User: The target is 2-amino-4-hydroxy-6-hydroxymethyldihydropteridine pyrophosphokinase from bacteria.

Target sequence: MKMKNRAILSLGSNLGDRLMNLHTAMKLLTADTGELTINSSVYETEPWGLKEQPDFLNMVVGIETELSPQQLLSEIKYIEDELLREKSIRWGSRSIDIDILFFNDLVINSDILTIPHPEIANRRFVLVPLAEIFPDLIHPVLKKPVNSLLVNCSDPSEVKLFEQQKIIV

Starting nanobody, numbered sequentially: QVQLVESGGGLVQPGGSLRLSCVASGFTVSNYLMNWFRQAPGKEREFVAGVLFLADLIYYADSVKGRFTVSRDDAKNTVYLQMNSLKPEDTGVYYCKRNPNVKNPELWGQGTQVTVSS

Backbone model:
């Protein structure tokens, strides 16, 4: 019996053509891991403190995949490396960070993979796009919907809209 | 009967003010990312402002920042756009939009005309 899995991913980029990096990552995810079923708007977040990092662009996507959590992680690492290789030669840097936020309702706690992602409730740049597309999703450990996690999040980081979601549905 | 209905548009002189209303039926506006867009004649719709009231998150396009303000009235399930210091380039049809999520497709209102002209 073949079952498709729902994975919810966070994508972030703060170097190079940040928006192009996000779009390319979505294209590679569709090619390598499964069907992109929904994506959030793109948001911009200032880095913590007064460090010399550029602002991040962040978004959240939902995919349907036949991959296991470990297989999905392996493909994500391949995509991150591929994007780094293609961009760093031309512009001296990259990048894309892709994190698994949820995989079905699974709870996994291993040395290499923690699902749900341990920082979901602590990061406004995750919770804002996540609440945009999965407002009622119940966190399988915290037992609260994403909207509640967002309301109760103590992260003071400013999150602002960068690119409105394109119409898919 | 899920819908959005905009009102409050009209003709105003440069430097004037208008307040637009977006009344929602069939859902609670505070739980969703709500947006204002506008469309000038011959142009594409452009983002004006967005809000997720549940998180006190409000953002504006650079072209309207400092002049436009978003607010709400929970009792009327209504989102407002207060537009001050209006310019001719603010002319267009203003739309209220609820962003799509996994359960609900995007929802647009029918729009309200704003004309800034002497």
């Amino acid at each position: 019996m073949k079952m498709k899995n729902r994975a919810i991913l966070s994508l972030g980029s703060n170097l190079g053509d940040r928006l192009m990096n996000l779009h390319t990552a979505m294209k590679l995810l569709t090619a390598d891991t499964g069907e992109l079923t929904i994506n959030s708007s793109v948001y911009e977040t200032e880095p913590w403190g007064l460090k010399e990092q550029p602002d991040f662009l962040n978004m959240v996507v939902g995919i349907e995949t036949e991959l296991s959590p470990q297989q999905l992680l392996s493909e994500i690492k391949y995509i991150e490396d591929e994007l780094l290789r293609e961009k760093s030669i031309r512009w001296g840097s990259r990048s894309i960070d892709i994190d698994i936020l949820f995989f079905n309702d699974l709870v996994i706690n291993s040395d290499i993979l923690t699902i749900p992602h341990p920082e979901i409730a602590n990061r406004r740049f995750v919770l804002v796009p996540l609440a945009e597309i999965f407002p009622d999703l119940i966190h399988p450990v915290l037992k609260k919907p994403v909207n509640s996690l967002l309301v109760n999040c103590s992260d003071p980081s400013e999150v602002k809209l960068f690119e409105q979601q394109k119409i898919i549905v | 009967q899920v819908q959005l209905v905009e009102s409050g548009g009209g003709l105003v002189q440069p430097g004037g003010s208008l307040r637009l209303s977006c009344v929602a039926s069939g859902f609670t506006v505070s739980n969703y990312l709500m947006n204002w867009f506008r469309q000038a004649p011959g142009k594409e719709r452009e983002f004006v402002a967005g809000v997720l009231f549940l998180a006190d998150l409000i953002y504006y396009a650079d072209s309207v920042k400092g002049r436009f303000t978003v607010s709400r009235d929970d009792a009327k399930n209504t989102v407002y756009l207060q537009m001050n210091s209006l310019k001719p380039e603010d002319t267009g049809v203003y739309y209220c939009k609820r962003n799509p999520n996994v359960k609900n497709p995007e929802l647009w209102g029918q729009g309200t005309q704003v004309t800034v002209s002497s």

All structures and outcomes here are a structural model's predictions, plausible but untested by experiment.

What does A55L do in the binder's CDR2?

Advisor: A55 rests against target L150. The mutant comes out behind in the prediction. It has no reliable docked position, perhaps because leucine needs more room than this spot offers.

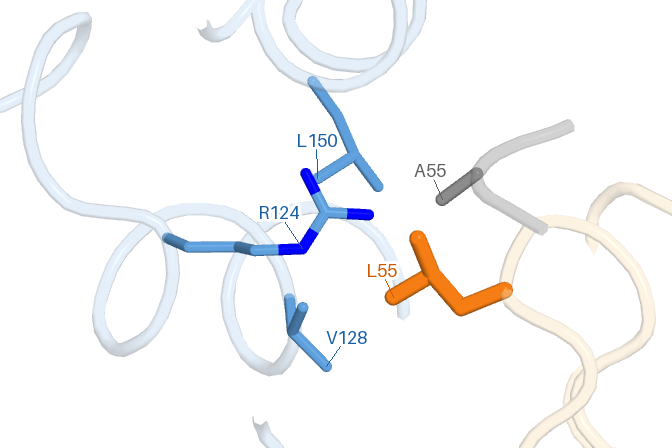
A55L near target R124, V128 and L150, with the old side chain gray, the new one orange and target residues blue. These views use one predicted model apiece and draw its polar contacts as dashes; only those that persist from model to model count as bonds in the text.

User: And V102G, in CDR3?

Advisor: V102 makes a backbone-to-backbone hydrogen bond with target I133 and packs against F134. The calculation disfavors this replacement. No dependable binding mode emerges; glycine removes the packing side chain and probably loosens the bonded backbone.

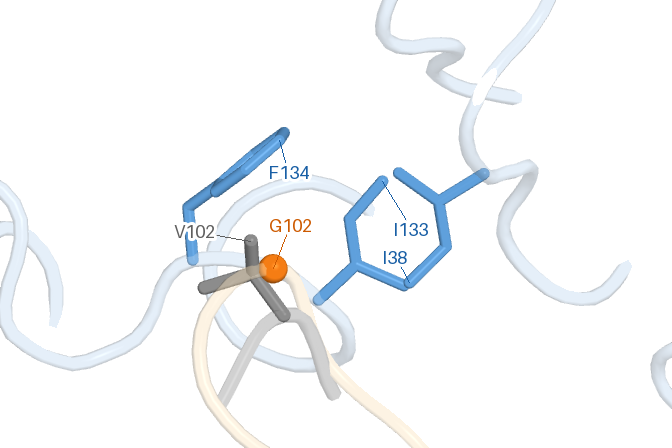
V102G beside target I38, I133 and F134.

User: What about L54I, in CDR2?

Advisor: L54 lies against target N147 and V151. This mutant comes out ahead in the prediction and becomes the baseline. Isoleucine keeps both contacts, while binder K103 loses its salt bridge to target D136. The contacts don't explain the gain.

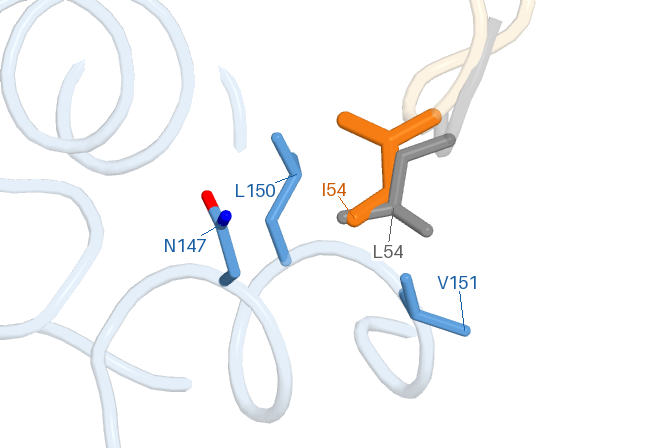
L54I with target N147, L150 and V151.

User: How does K103F fare?

Advisor: In the baseline, CDR3's K103 only grazes target D136. Phenylalanine is disfavored by the calculation. It also just brushes D136, and binder N99 loses a hydrogen bond to target Q164. An oily ring may suit this acidic neighbor less well than lysine does.

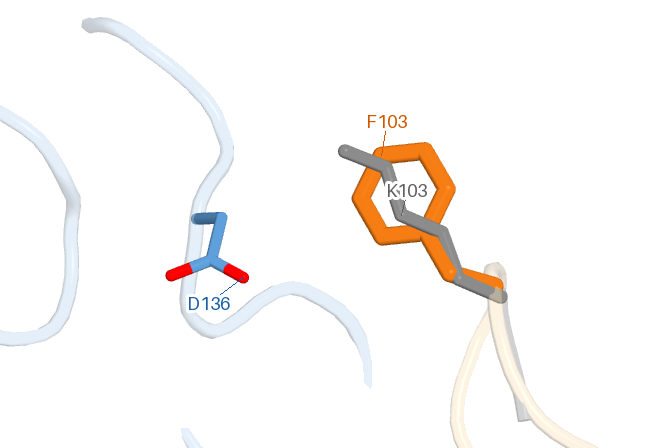
K103F next to target D136.

User: And L52F, in CDR2?

Advisor: L52 makes only glancing contact with target V128 and L150. The calculation favors the mutant, making it the baseline. The ring packs against target V128, A131 and E132, probably filling space that leucine leaves open. The bond from binder N99 to target Q164 disappears here too, so it seems dispensable.

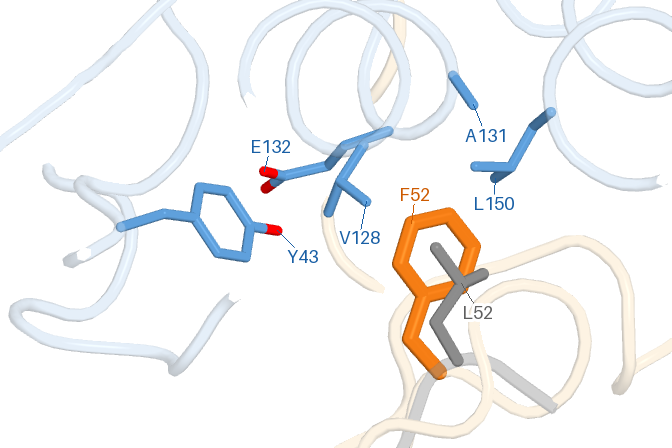
L52F among target Y43, V128, A131, E132 and L150.

User: What if L33V and N101I come together?

Advisor: L33, in CDR1, leans on target E132, and N101, in CDR3, on target I133 and P135. The pair comes out ahead in the prediction, and both are carried forward. Each keeps the same partners. Isoleucine may suit its nonpolar neighbors, but this mutant can't separate the two effects.

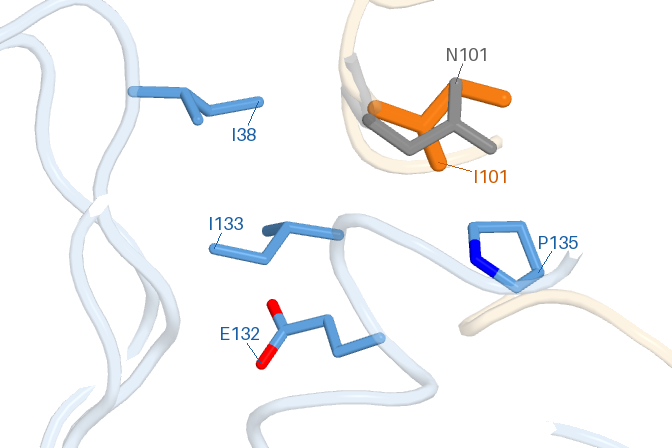
N101I with target I38, E132, I133 and P135.

User: What does I101M do?

Advisor: Binder I101 sits against target I133 and P135. Methionine comes out far behind in the prediction. The model finds no convincing placement for the binder, suggesting that a long, flexible side chain fits worse here than a compact one.

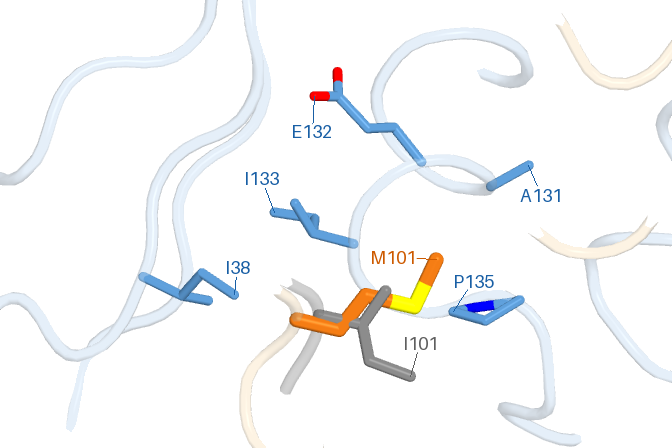
I101M laid onto the earlier design's pose, near target I38, A131, E132, I133 and P135.

User: And E106P, in CDR3?

Advisor: E106 has no lasting contact with the target in this baseline. The replacement is disfavored by the calculation. Proline makes none either, so any cost is probably indirect, perhaps from constraining the loop's backbone.

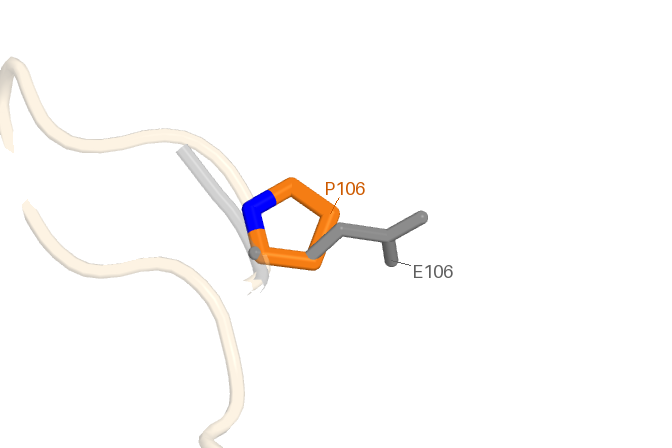
E106P, with no target residue close enough to be drawn.

User: How about I58T with I101N?

Advisor: I58, in CDR2, has no consistent target partner, while I101 touches target I133 and P135. In the prediction, this mutant comes out behind. T58 likewise stays clear of the target and N101 keeps both neighbors, so the contacts give no reason.

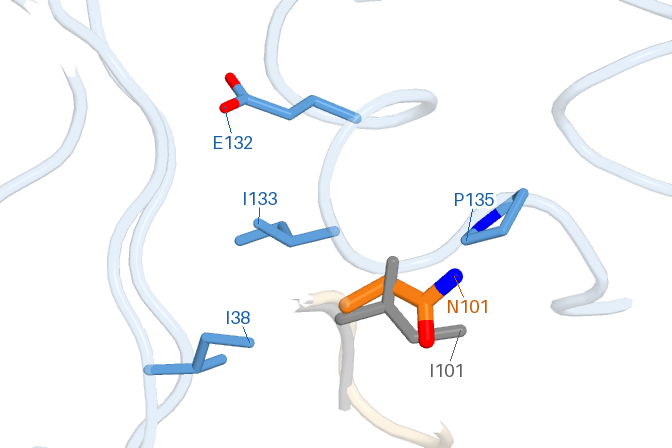
I101N, from the mutant with I58T, beside target I38, E132, I133 and P135.

User: And M34I with I101N?

Advisor: M34, in CDR1, makes no regular target contact, and I101 again starts against target I133 and P135. The calculation puts the mutant about level with the baseline, which stays. I34 gains no partner and N101 retains both. Asparagine thus seems tolerable, hinting that I58T causes the previous loss, though M34I could be compensating here.

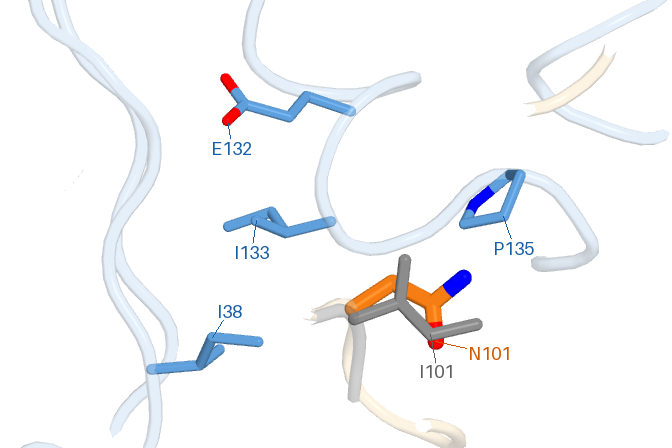
I101N, from the mutant with M34I, beside target I38, E132, I133 and P135.

User: What happens with N31Y plus V102G?

Advisor: N31, in CDR1, lightly touches target P135 and N147; V102 bonds to the backbone of target I133 and packs against F134. The calculation strongly disfavors the pair. Docking becomes uncertain, as it does with V102G alone, so tyrosine's own effect is unclear.

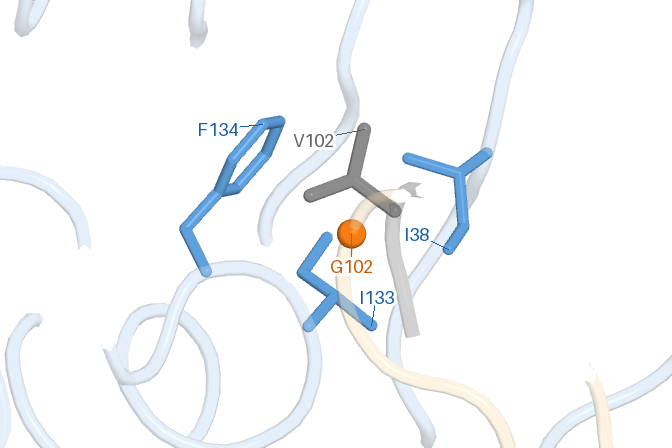
V102G laid onto the earlier design's pose, near target I38, I133 and F134.

User: And A55V with N99D?

Advisor: A55 now hydrogen-bonds through its backbone to target R124 and contacts V128. N99, in CDR3, hydrogen-bonds to target E132. This mutant comes out far behind in the prediction, with no trustworthy binding mode. Valine may crowd position 55, as leucine seems to, and aspartate may repel E132. Either could be responsible.

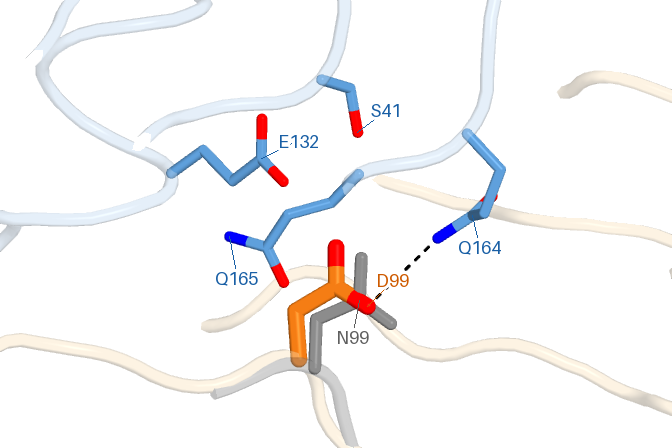
N99D among target S41, E132, Q164 and Q165.

User: What about V102G alone on this baseline?

Advisor: V102 still has its backbone bond to target I133 and its contact with F134. Glycine is heavily disfavored by the calculation. The binder again lacks a settled position, which suggests that valine anchors CDR3 regardless of N31Y.

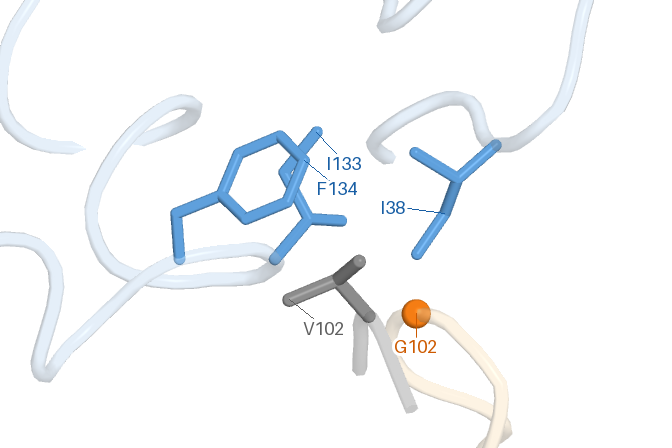
V102G with target I38, I133 and F134.

User: How do L57I and P100N fare together?

Advisor: L57, in CDR2, touches target Y43. P100, in CDR3, packs against target Q165 and hydrogen-bonds to it through the backbone. The pair is favored by the calculation and becomes the baseline. I57 reaches target V128 and V159 as well as Y43, while N100 keeps the bond without the packing. Binder Y32 also gains contact with target P135, and binder N99 with target Q165. Broader packing may explain the gain, but neither replacement is tested alone.

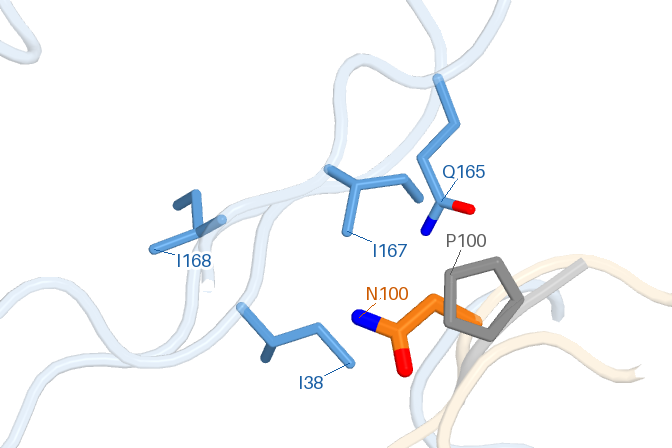
P100N near target I38, Q165, I167 and I168.

User: And F52Y?

Advisor: Binder F52 nestles against target V128, A131, E132 and L150. Tyrosine comes out behind in the prediction. It hydrogen-bonds to the backbone of V128 and E132 and still packs against both, but loses A131 and L150. The new bonds apparently don't repay the lost packing and the cost of taking a hydroxyl out of water.

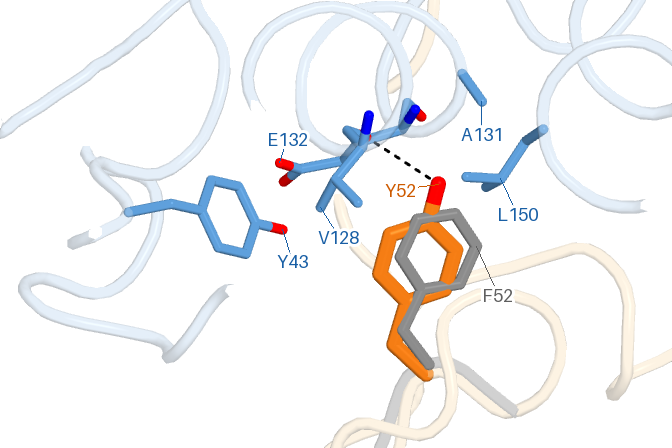
F52Y among target Y43, V128, A131, E132 and L150.

User: Which design is best overall?

Advisor: The one carrying L33V, L52F, L54I, L57I, P100N and N101I. It comes out far ahead of the start in the prediction, with a confidently modelled interface.

Its sequence is: QVQLVESGGGLVQPGGSLRLSCVASGFTVSNYVMNWFRQAPGKEREFVAGVFFIADIIYYADSVKGRFTVSRDDAKNTVYLQMNSLKPEDTGVYYCKRNNIVKNPELWGQGTQVTVSS

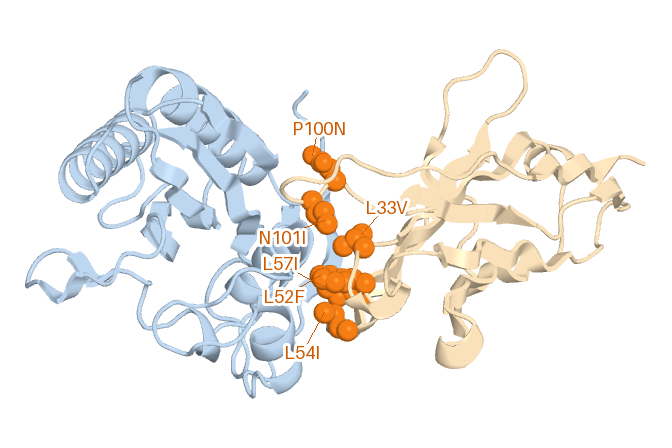
The final complex, with the target pale blue, the binder pale orange and side chains that differ from the start as orange spheres.

User: What does this target want from a binder?

Advisor: The predictions favor nonpolar CDR2 side chains against the target's helices and neighboring strands. That means phenylalanine at 52 against V128, A131, E132 and L150, isoleucine at 54 against N147, L150 and V151, and a small alanine at 55 near R124. Isoleucine at 57 also appears to fit, against Y43, V128 and V159.

In CDR3, they favor valine at 102, paired with the backbone of target I133 and resting on F134. A compact residue suits 101, and neutral N99 bonds to target E132. Binder N35 and F47 meet target Q164, and Y59 meets target L161, though none of these is varied.

The predictions argue against glycine at 102, methionine at 101, extra bulk at 55, tyrosine at 52, phenylalanine at 103 and proline at 106. A negative charge at 99 is suspect too, but is tested only alongside another replacement.